# A minibinder on the helical face of chorismate mutase

The surface covered by this binder was a largely polar face of a bacterial chorismate mutase. It consisted of a helix rich in acidic residues, the lysine-bearing loop that followed it, and a neighboring stretch presenting lysine, glutamine and histidine.

Target sequence: MNIRAIRGATTCLSNTSDAIESAVQELVSELVNQNKLKAKQIISVTFSVTNDLNACFPAAMARKQHGWEEVALLDCQQMYVKGDLANCIRILAIVNLPEDQMPRHTYLGEASMLRPDRSV

Starting binder, 70 residues: DEIMTKAELKAFIKEYGNGKQLAYLDDAEDDEDYVLSFYYRKDGKRYLAYAYYDKDTGKFDVEITNLDKK

Structure prediction before any mutation:
Amino acid sequence: MNIRAIRGATTCLSNTSDAIESAVQELVSELVNQNKLKAKQIISVTFSVTNDLNACFPAAMARKQHGWEEVALLDCQQMYVKGDLANCIRILAIVNLPEDQMPRHTYLGEASMLRPDRSV
Amino acid sequence: DEIMTKAELKAFIKEYGNGKQLAYLDDAEDDEDYVLSFYYRKDGKRYLAYAYYDKDTGKFDVEITNLDKK
């Protein structure tokens, strides 16, 4: 097992708790599936949100995932940059992966435009 | 909450999930430690499904959480 970082992002349909939870659950589930993650492999997960999303805490939504009750979760405010993608939820997961498994980064919704260009 | 054969889980995903989740399930035959998570809607309510393969039974344990209940 090696420590790896997994990045991802999605966009949210509106600034409501329902829309934010739907976006968070879909993003987390896809990250789990793409990387075959069990909750015990997850060291920490950090979310950031753009200024236009403030109806609920993404970390509180992610904690509802099976086995995530003890996962270290943090919510952050995304730094404002003029022209950046709106209604965006970003995730950074620090996890343990098997030595022969490459991390799979997860980009959904309009955030799929961030895939290769955000690799740094 | 539920115990499903692979065929039953595949049918469940065909009804409520999508093709990505079906592809992840098809990979499960070679990985006994695999998990599958997906978000879905049913009858106007939101659910989170978490499935893992139990090699002792040869079936999937599927936990379903209703996200619209407290």
């Amino acid at each position: 097992m090696n420590i790896r970082a997994i990045r991802g992002a999605t966009t949210c349909l509106s600034n409501t708790s329902d829309a934010i939870e739907s976006a968070v659950q879909e993003l987390v589930s896809e990250l789990v599936n793409q990387n075959k993650l069990k909750a015990k492999q997850i060291i920490s997960v950090t979310f950031s949100v753009t200024n236009d999303l403030n109806a609920c805490f993404p970390a509180a939504m992610a904690r509802k995932q099976h086995g995530w009750e003890e996962v270290a979760l943090l919510d952050c405010q995304q730094m404002y940059v003029k022209g950046d993608l709106a209604n965006c939820i970003r995730i950074l997961a620090i996890v343990n992966l098997p030595e022969d498994q490459m991390p799979r980064h997860t980009y959904l919704g309009e955030a799929s435009m961030l895939r290769p260009d955000r690799s740094v | 909450d539920e115990i499903m054969t692979k065929a039953e889980l595949k049918a469940f995903i065909k009804e409520y999930g999508n093709g990505k989740q079906l592809a992840y399930l098809d990979d499960a035959e070679d990985d006994e430690d695999y998990v599958l998570s997906f978000y879905y809607r049913k009858d106007g309510k939101r659910y989170l499904a978490y499935a893992y393969y139990d090699k002792d039974t040869g079936k999937f344990d599927v936990e379903i959480t209703n996200l619209d209940k407290k």

The binder laid strands 2, 3 and 4 against this face, with helix 2 and a loop adding further contacts. Each candidate was made from the best design up to that point, called the parent sequence, and compared with it. All structures and binding outcomes here were computed, and none was checked by experiment.

## The histidine contact and the charged flanks

The first candidate, Y50I, was predicted to bind far worse. In the parent sequence, Y50 on binder strand 3 rested against target H66, whereas the isoleucine variant could not be placed reliably on the target. A flat ring can lie against a histidine in a way that a shorter, branched side chain cannot, which may account for the loss.

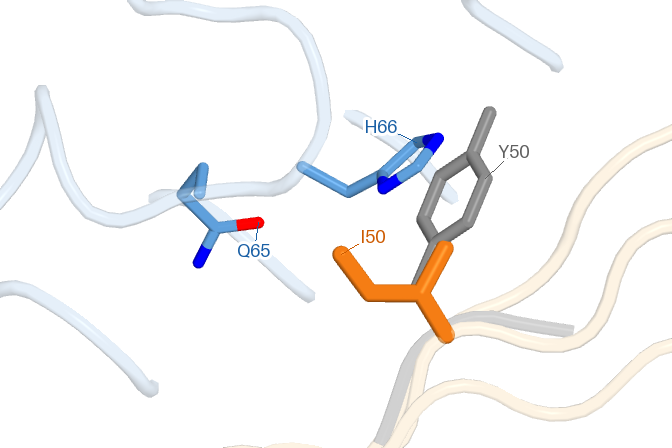
Y50I is overlaid on the parent pose near target Q65 and H66, with the old side chain in gray, the new one in orange and target residues in blue. Only one of the repeated predictions is pictured each time, with dashes for its possible hydrogen bonds; some don't hold up in repeat predictions, and the text doesn't count them.

R46T, on the same strand, was computed to be unfavorable. The arginine had formed salt bridges with target D18 and E21, near the start of the acidic helix, and threonine made no lasting contact. Hydrogen bonds from binder S37 to target Q65 and from binder Y39 to target S22 also disappeared, suggesting that the long, positive side chain helped seat the neighboring strand.

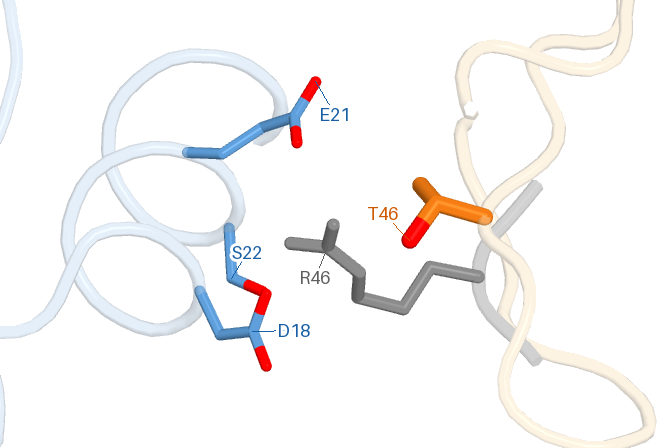
R46T is shown with target D18, E21 and S22.

With the loop edit D33T, the design was predicted to bind much worse. Binder D33 had paired with target K38, and the threonine variant gave no dependable binding arrangement. Removing the negative charge may have contributed, but so may a change in loop shape, since aspartate and threonine favor different backbone conformations.

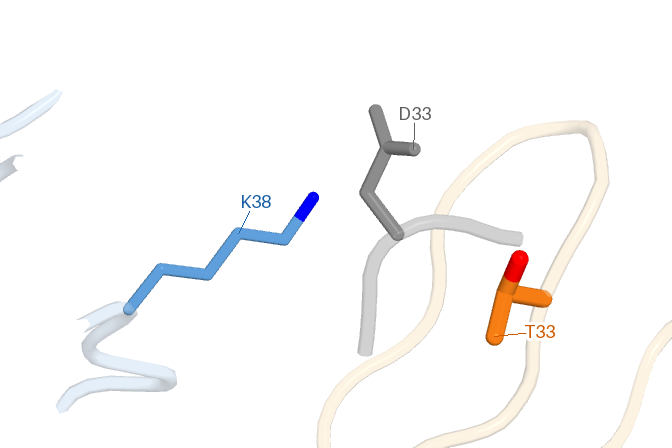
D33T is overlaid on the parent pose beside target K38.

## Strand 3 opposite target Q65 and H66

L48Y was computed to be strongly unfavorable. Binder L48 lay between R46 and Y50 on the contacting face of strand 3, against target Q65. The variant had no trustworthy placement to inspect, although a tyrosine ring could plausibly have been too bulky for that space.

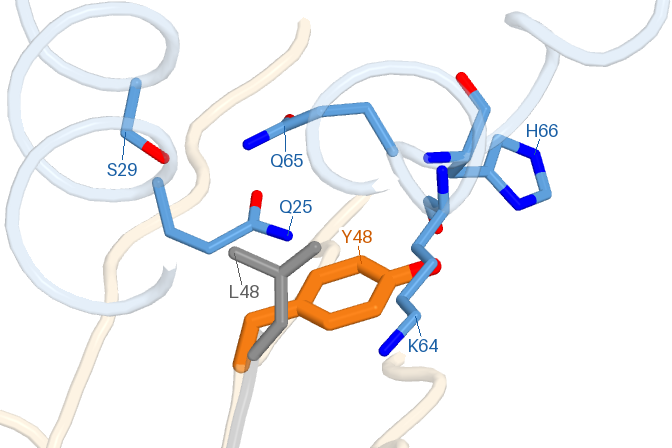
L48Y is overlaid on the parent pose among target Q25, S29, K64, Q65 and H66.

The next candidate combined K20H in helix 2 with Y50T, and was predicted to bind worse. Binder K20 had formed a salt bridge with target E30, which the histidine only grazed. Threonine at position 50 stayed against target H66, and binder Y52 now packed against that histidine and hydrogen-bonded to it. Those new contacts evidently did not compensate, and the loss could not be assigned to either edit alone.

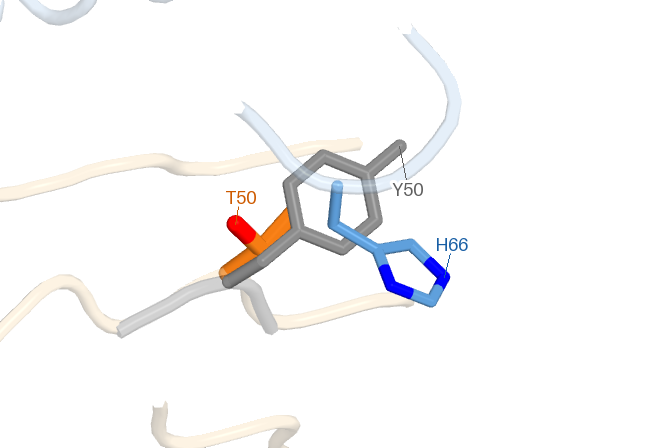
Y50T is shown beside target H66.

L48Q was predicted to bind far worse. The leucine's contact with target Q65 gave way to a complex with no well-defined arrangement. Glutamine is only a little longer than leucine, so the cost of enclosing a polar amide without suitable partners may have mattered along with size.

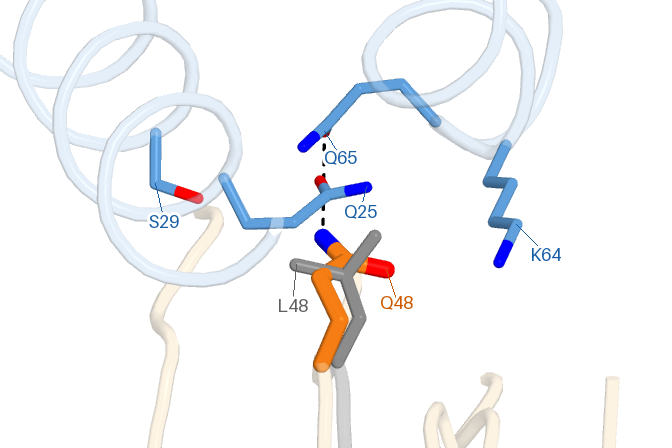
L48Q is shown with target Q25, S29, K64 and Q65.

The shorter amide, L48N, was computed to be unfavorable, though less severely. Asparagine only brushed target S29, Q65 and H66, in place of the leucine's packing against Q65. Binder L67 gained a backbone hydrogen bond to target K64, but binder K20 lost its salt bridge and Y39 came away from target E26. A shorter polar group was perhaps easier to accommodate.

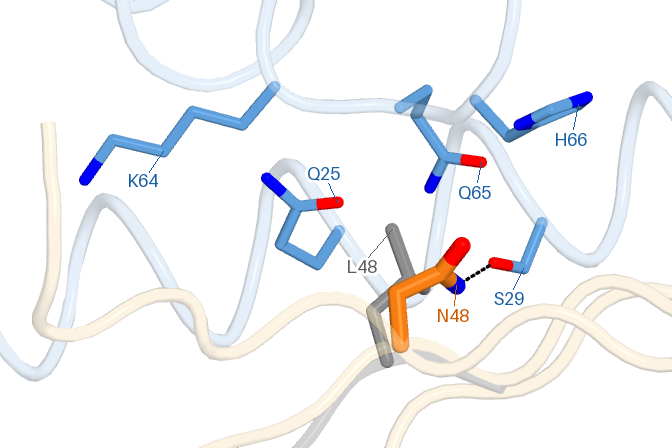
L48N appears among target Q25, S29, K64, Q65 and H66.

The candidate carrying L48E was predicted to bind much worse. It replaced the leucine against target Q65 with a carboxylate, and no reliable complex emerged. Partly burying a negative charge near an acidic helix would probably be costly. The starting design therefore remained the parent sequence.

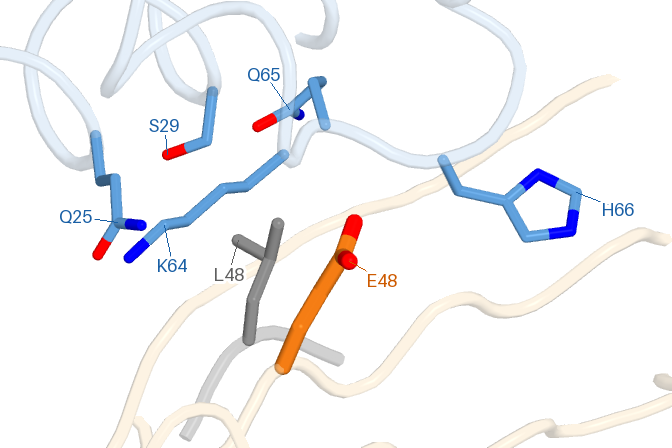
L48E appears among target Q25, S29, K64, Q65 and H66.

## Across the sheet, from the target helix to its loops

Y39P, in strand 2, was predicted to bind better. The tyrosine had hydrogen-bonded to target S22 and spread over S22, Q25 and E26, while proline kept only the packing against Q25 and E26. Elsewhere, binder L67 gained a backbone hydrogen bond to target K64.

That bond had also appeared with L48N, so it was no guarantee of improvement. Proline often disrupts strands, but here its compact ring and restricted backbone may have let the sheet settle more comfortably on the helix. Y39P was carried forward.

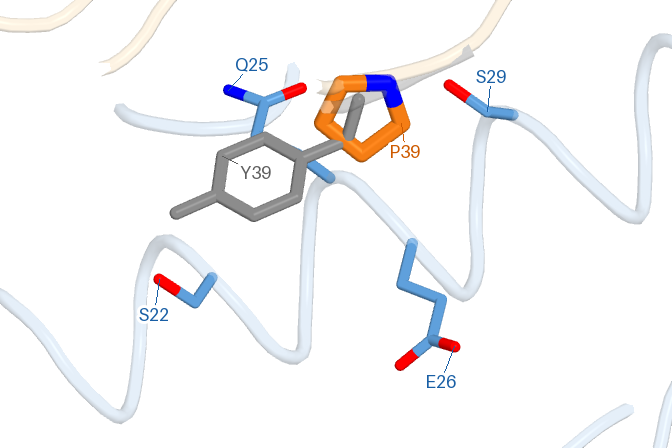
Y39P is shown against target S22, Q25, E26 and S29.

Together, Y34F in the binder loop and E63Y in strand 4 were computed to be favorable. Position 34 had no persistent target contact before or after. At position 63, tyrosine gave up the glutamate's hydrogen bond to target H66 but still lay against it, joining binder Y50 there.

Aromatic packing around the histidine was an appealing explanation, although an indirect effect of F34 could not be excluded. The gain came despite the loss of salt bridges from binder D31 and D33 to target K36 and K38, so the earlier D33T result probably involved more than a missing charge pair. Both edits entered the parent sequence.

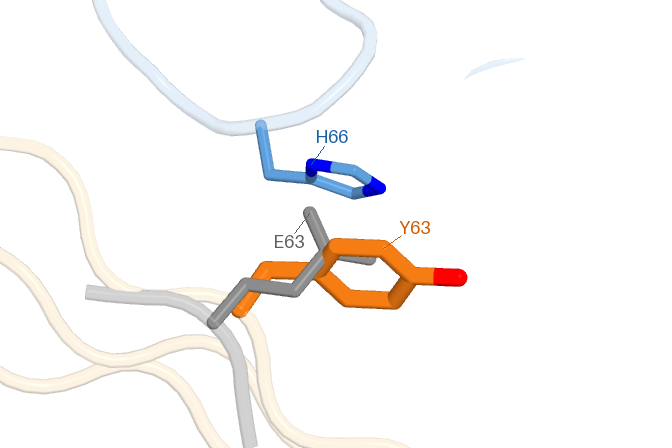
E63Y is shown beside target H66.

A candidate pairing V35I in strand 2 with L48S was predicted to bind about as well as the parent sequence. Isoleucine kept the valine's contacts with target K36 and K38 and also reached L37, while serine exchanged the leucine's packing for a glancing approach to target Q25 and Q65. The edits might have offset each other, or each might have mattered little. Neither was kept.

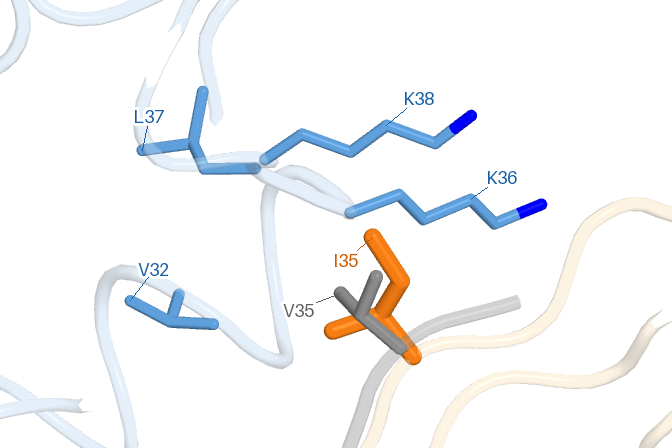
V35I is shown with target V32, K36, L37 and K38.

Y52E, on strand 3, was computed to be favorable. The tyrosine had no consistent target contact in the parent sequence, whereas glutamate lay against target K38. A negative side chain near that lysine made electrostatic sense, though the modelled contact was packing rather than a salt bridge. Binder K20 meanwhile lost its salt bridge to target E30. This candidate became the parent sequence.

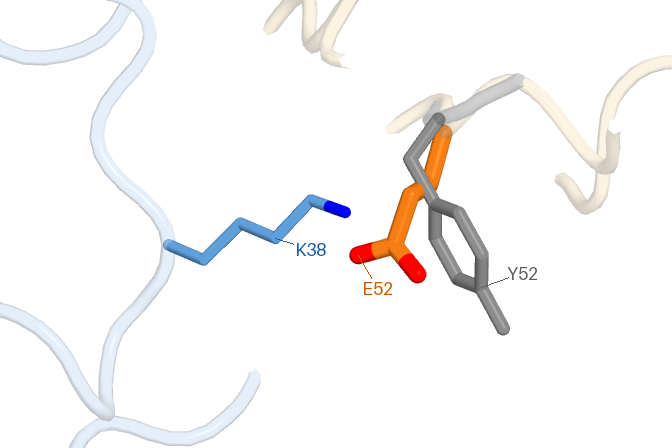
Y52E is shown beside target K38.

For R41L, in strand 2, predicted binding was essentially unchanged. The arginine had hydrogen-bonded to target S22 in the starting design, but by now it hardly reached that residue. Leucine made no stable contact, so there was apparently little left to lose, and the edit was not retained.

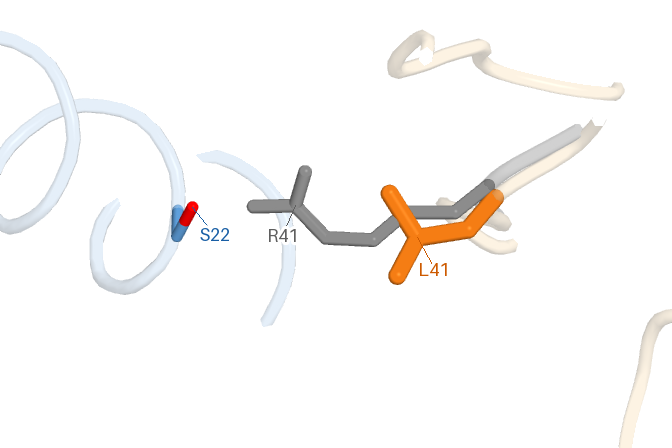
R41L is shown near target S22.

L48G was computed to be neutral. Glycine removed the packing against target Q65, and binder E52 lost contact with target K38. In return, binder S37 met target V32, and binder K20 and R41 formed salt bridges with target E30 and D18, respectively. Removing the side chain may have allowed a small, compensating shift of the binder. Leucine stayed in the parent sequence.

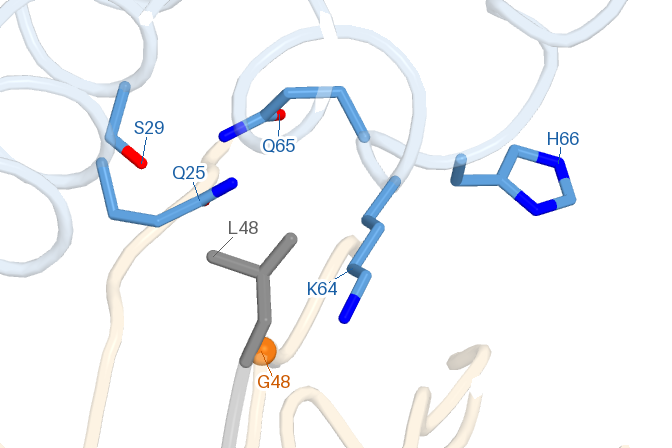
L48G appears among target Q25, S29, K64, Q65 and H66.

With Y63D, the design was predicted to bind about the same. Aspartate preserved the packing against target H66 and added a hydrogen bond, while binder E52 formed a salt bridge with target K38. The edit was not kept, but it suggested that a ring was dispensable at position 63, which weakened the aromatic explanation for the earlier paired gain.

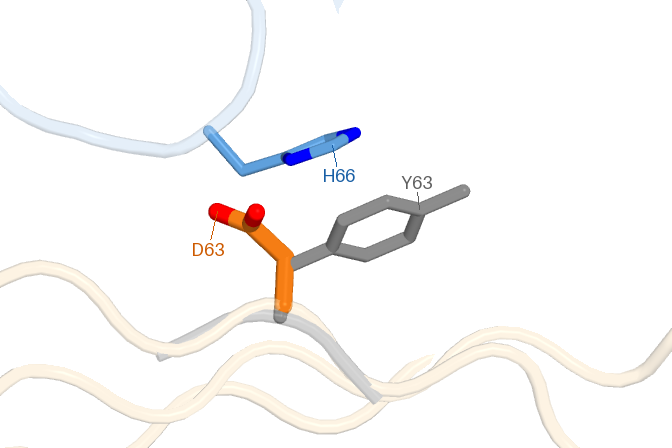
Y63D is shown beside target H66.

L48S on its own was computed to make no appreciable difference, and was not carried forward. Serine only skimmed target Q25 and Q65, and binder K20, S37 and R41 gained the same contacts as with glycine. Very small residues thus seemed acceptable where bulkier or longer polar ones had not been. However, those others had been tried in the starting design, so the changed background could also have contributed.

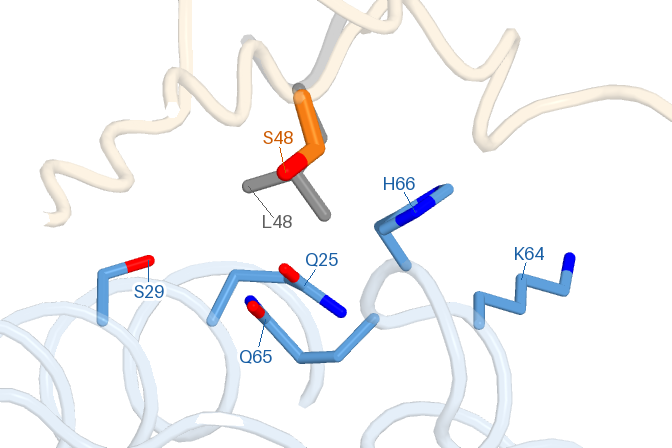
L48S appears among target Q25, S29, K64, Q65 and H66.

## Binder helix 2 and the following loop

The K20R candidate was predicted to bind much like the parent sequence. The lysine had been in marginal contact with target E30 and L108, and arginine made a salt bridge with E30. That pairing had come and gone in other candidates without tracking the outcome, perhaps because water competes well for exposed charges. Lysine was retained.

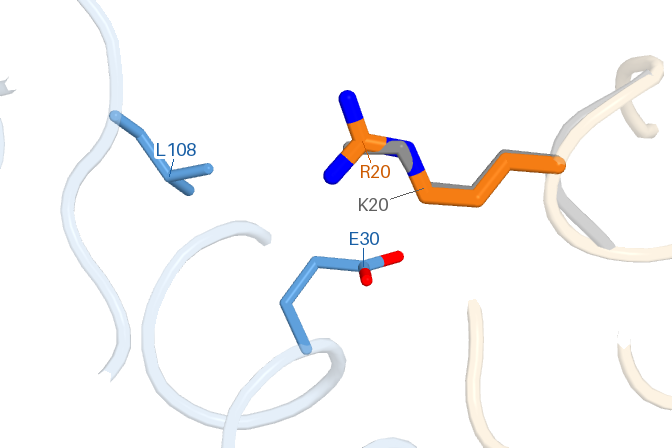
K20R is shown with target E30 and L108.

D31E was computed to be neither favorable nor unfavorable. Binder D31 had regained its salt bridge to target K36 in the parent sequence, and the longer glutamate held no regular contact. Binder E52 also left target K38, while binder K20 paired again with target E30. These peripheral interactions appeared to trade at little cost, and the edit was not adopted.

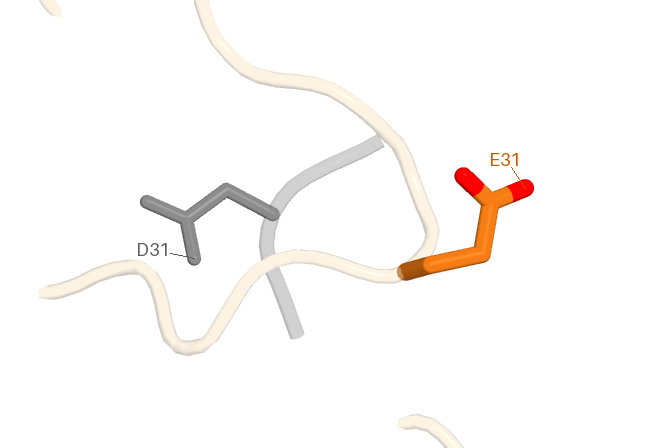
D31E is shown with the earlier binder overlaid on the new pose and no target residue close enough to be drawn.

## The interface as a whole

The best design carried Y34F, Y39P, Y52E and E63Y. It was predicted to bind far better than the starting design, with a confidently modelled interface.

Final binder: DEIMTKAELKAFIKEYGNGKQLAYLDDAEDDEDFVLSFPYRKDGKRYLAYAEYDKDTGKFDVYITNLDKK

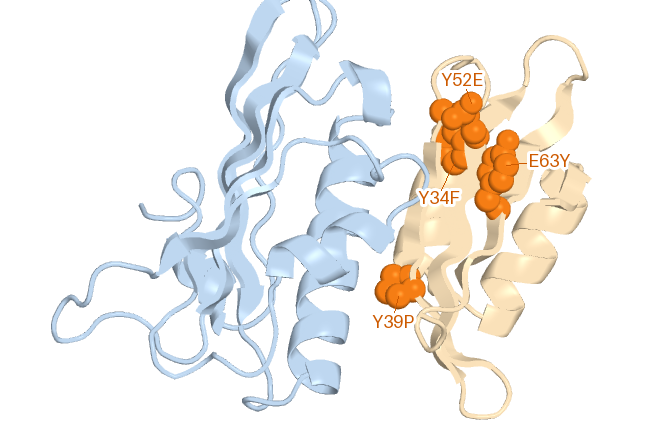
The whole final complex is shown with the target in pale blue, the binder in pale orange and the side chains that differ from the start as orange spheres.

Along the target helix, the predictions favored a long, positive side chain at binder position 46, facing target D18 and E21, and a compact proline at 39 against target Q25. Binder Y24 covered target E30, N33 and Q34, binder S37 hydrogen-bonded to target S29, N33 and Q65, and binder L67 held target K64. These three binder residues were never edited, so their importance was inferred from contacts alone.

Against the target loops, the predictions favored tyrosine at binder position 50 beside target H66, with either tyrosine or aspartate at 63. Near target K36 and K38 they favored glutamate at binder 52 and keeping aspartate at 33, while an aliphatic residue at 35 supplied packing. Binder position 48 accepted leucine or, in the later background, glycine or serine. The single edits at 20, 31 and 41 made little computed difference.

The changes to avoid, according to the predictions, were threonine in place of binder R46 or D33, isoleucine in place of the Y50 ring, and a bulky aromatic, amide or acidic side chain at position 48.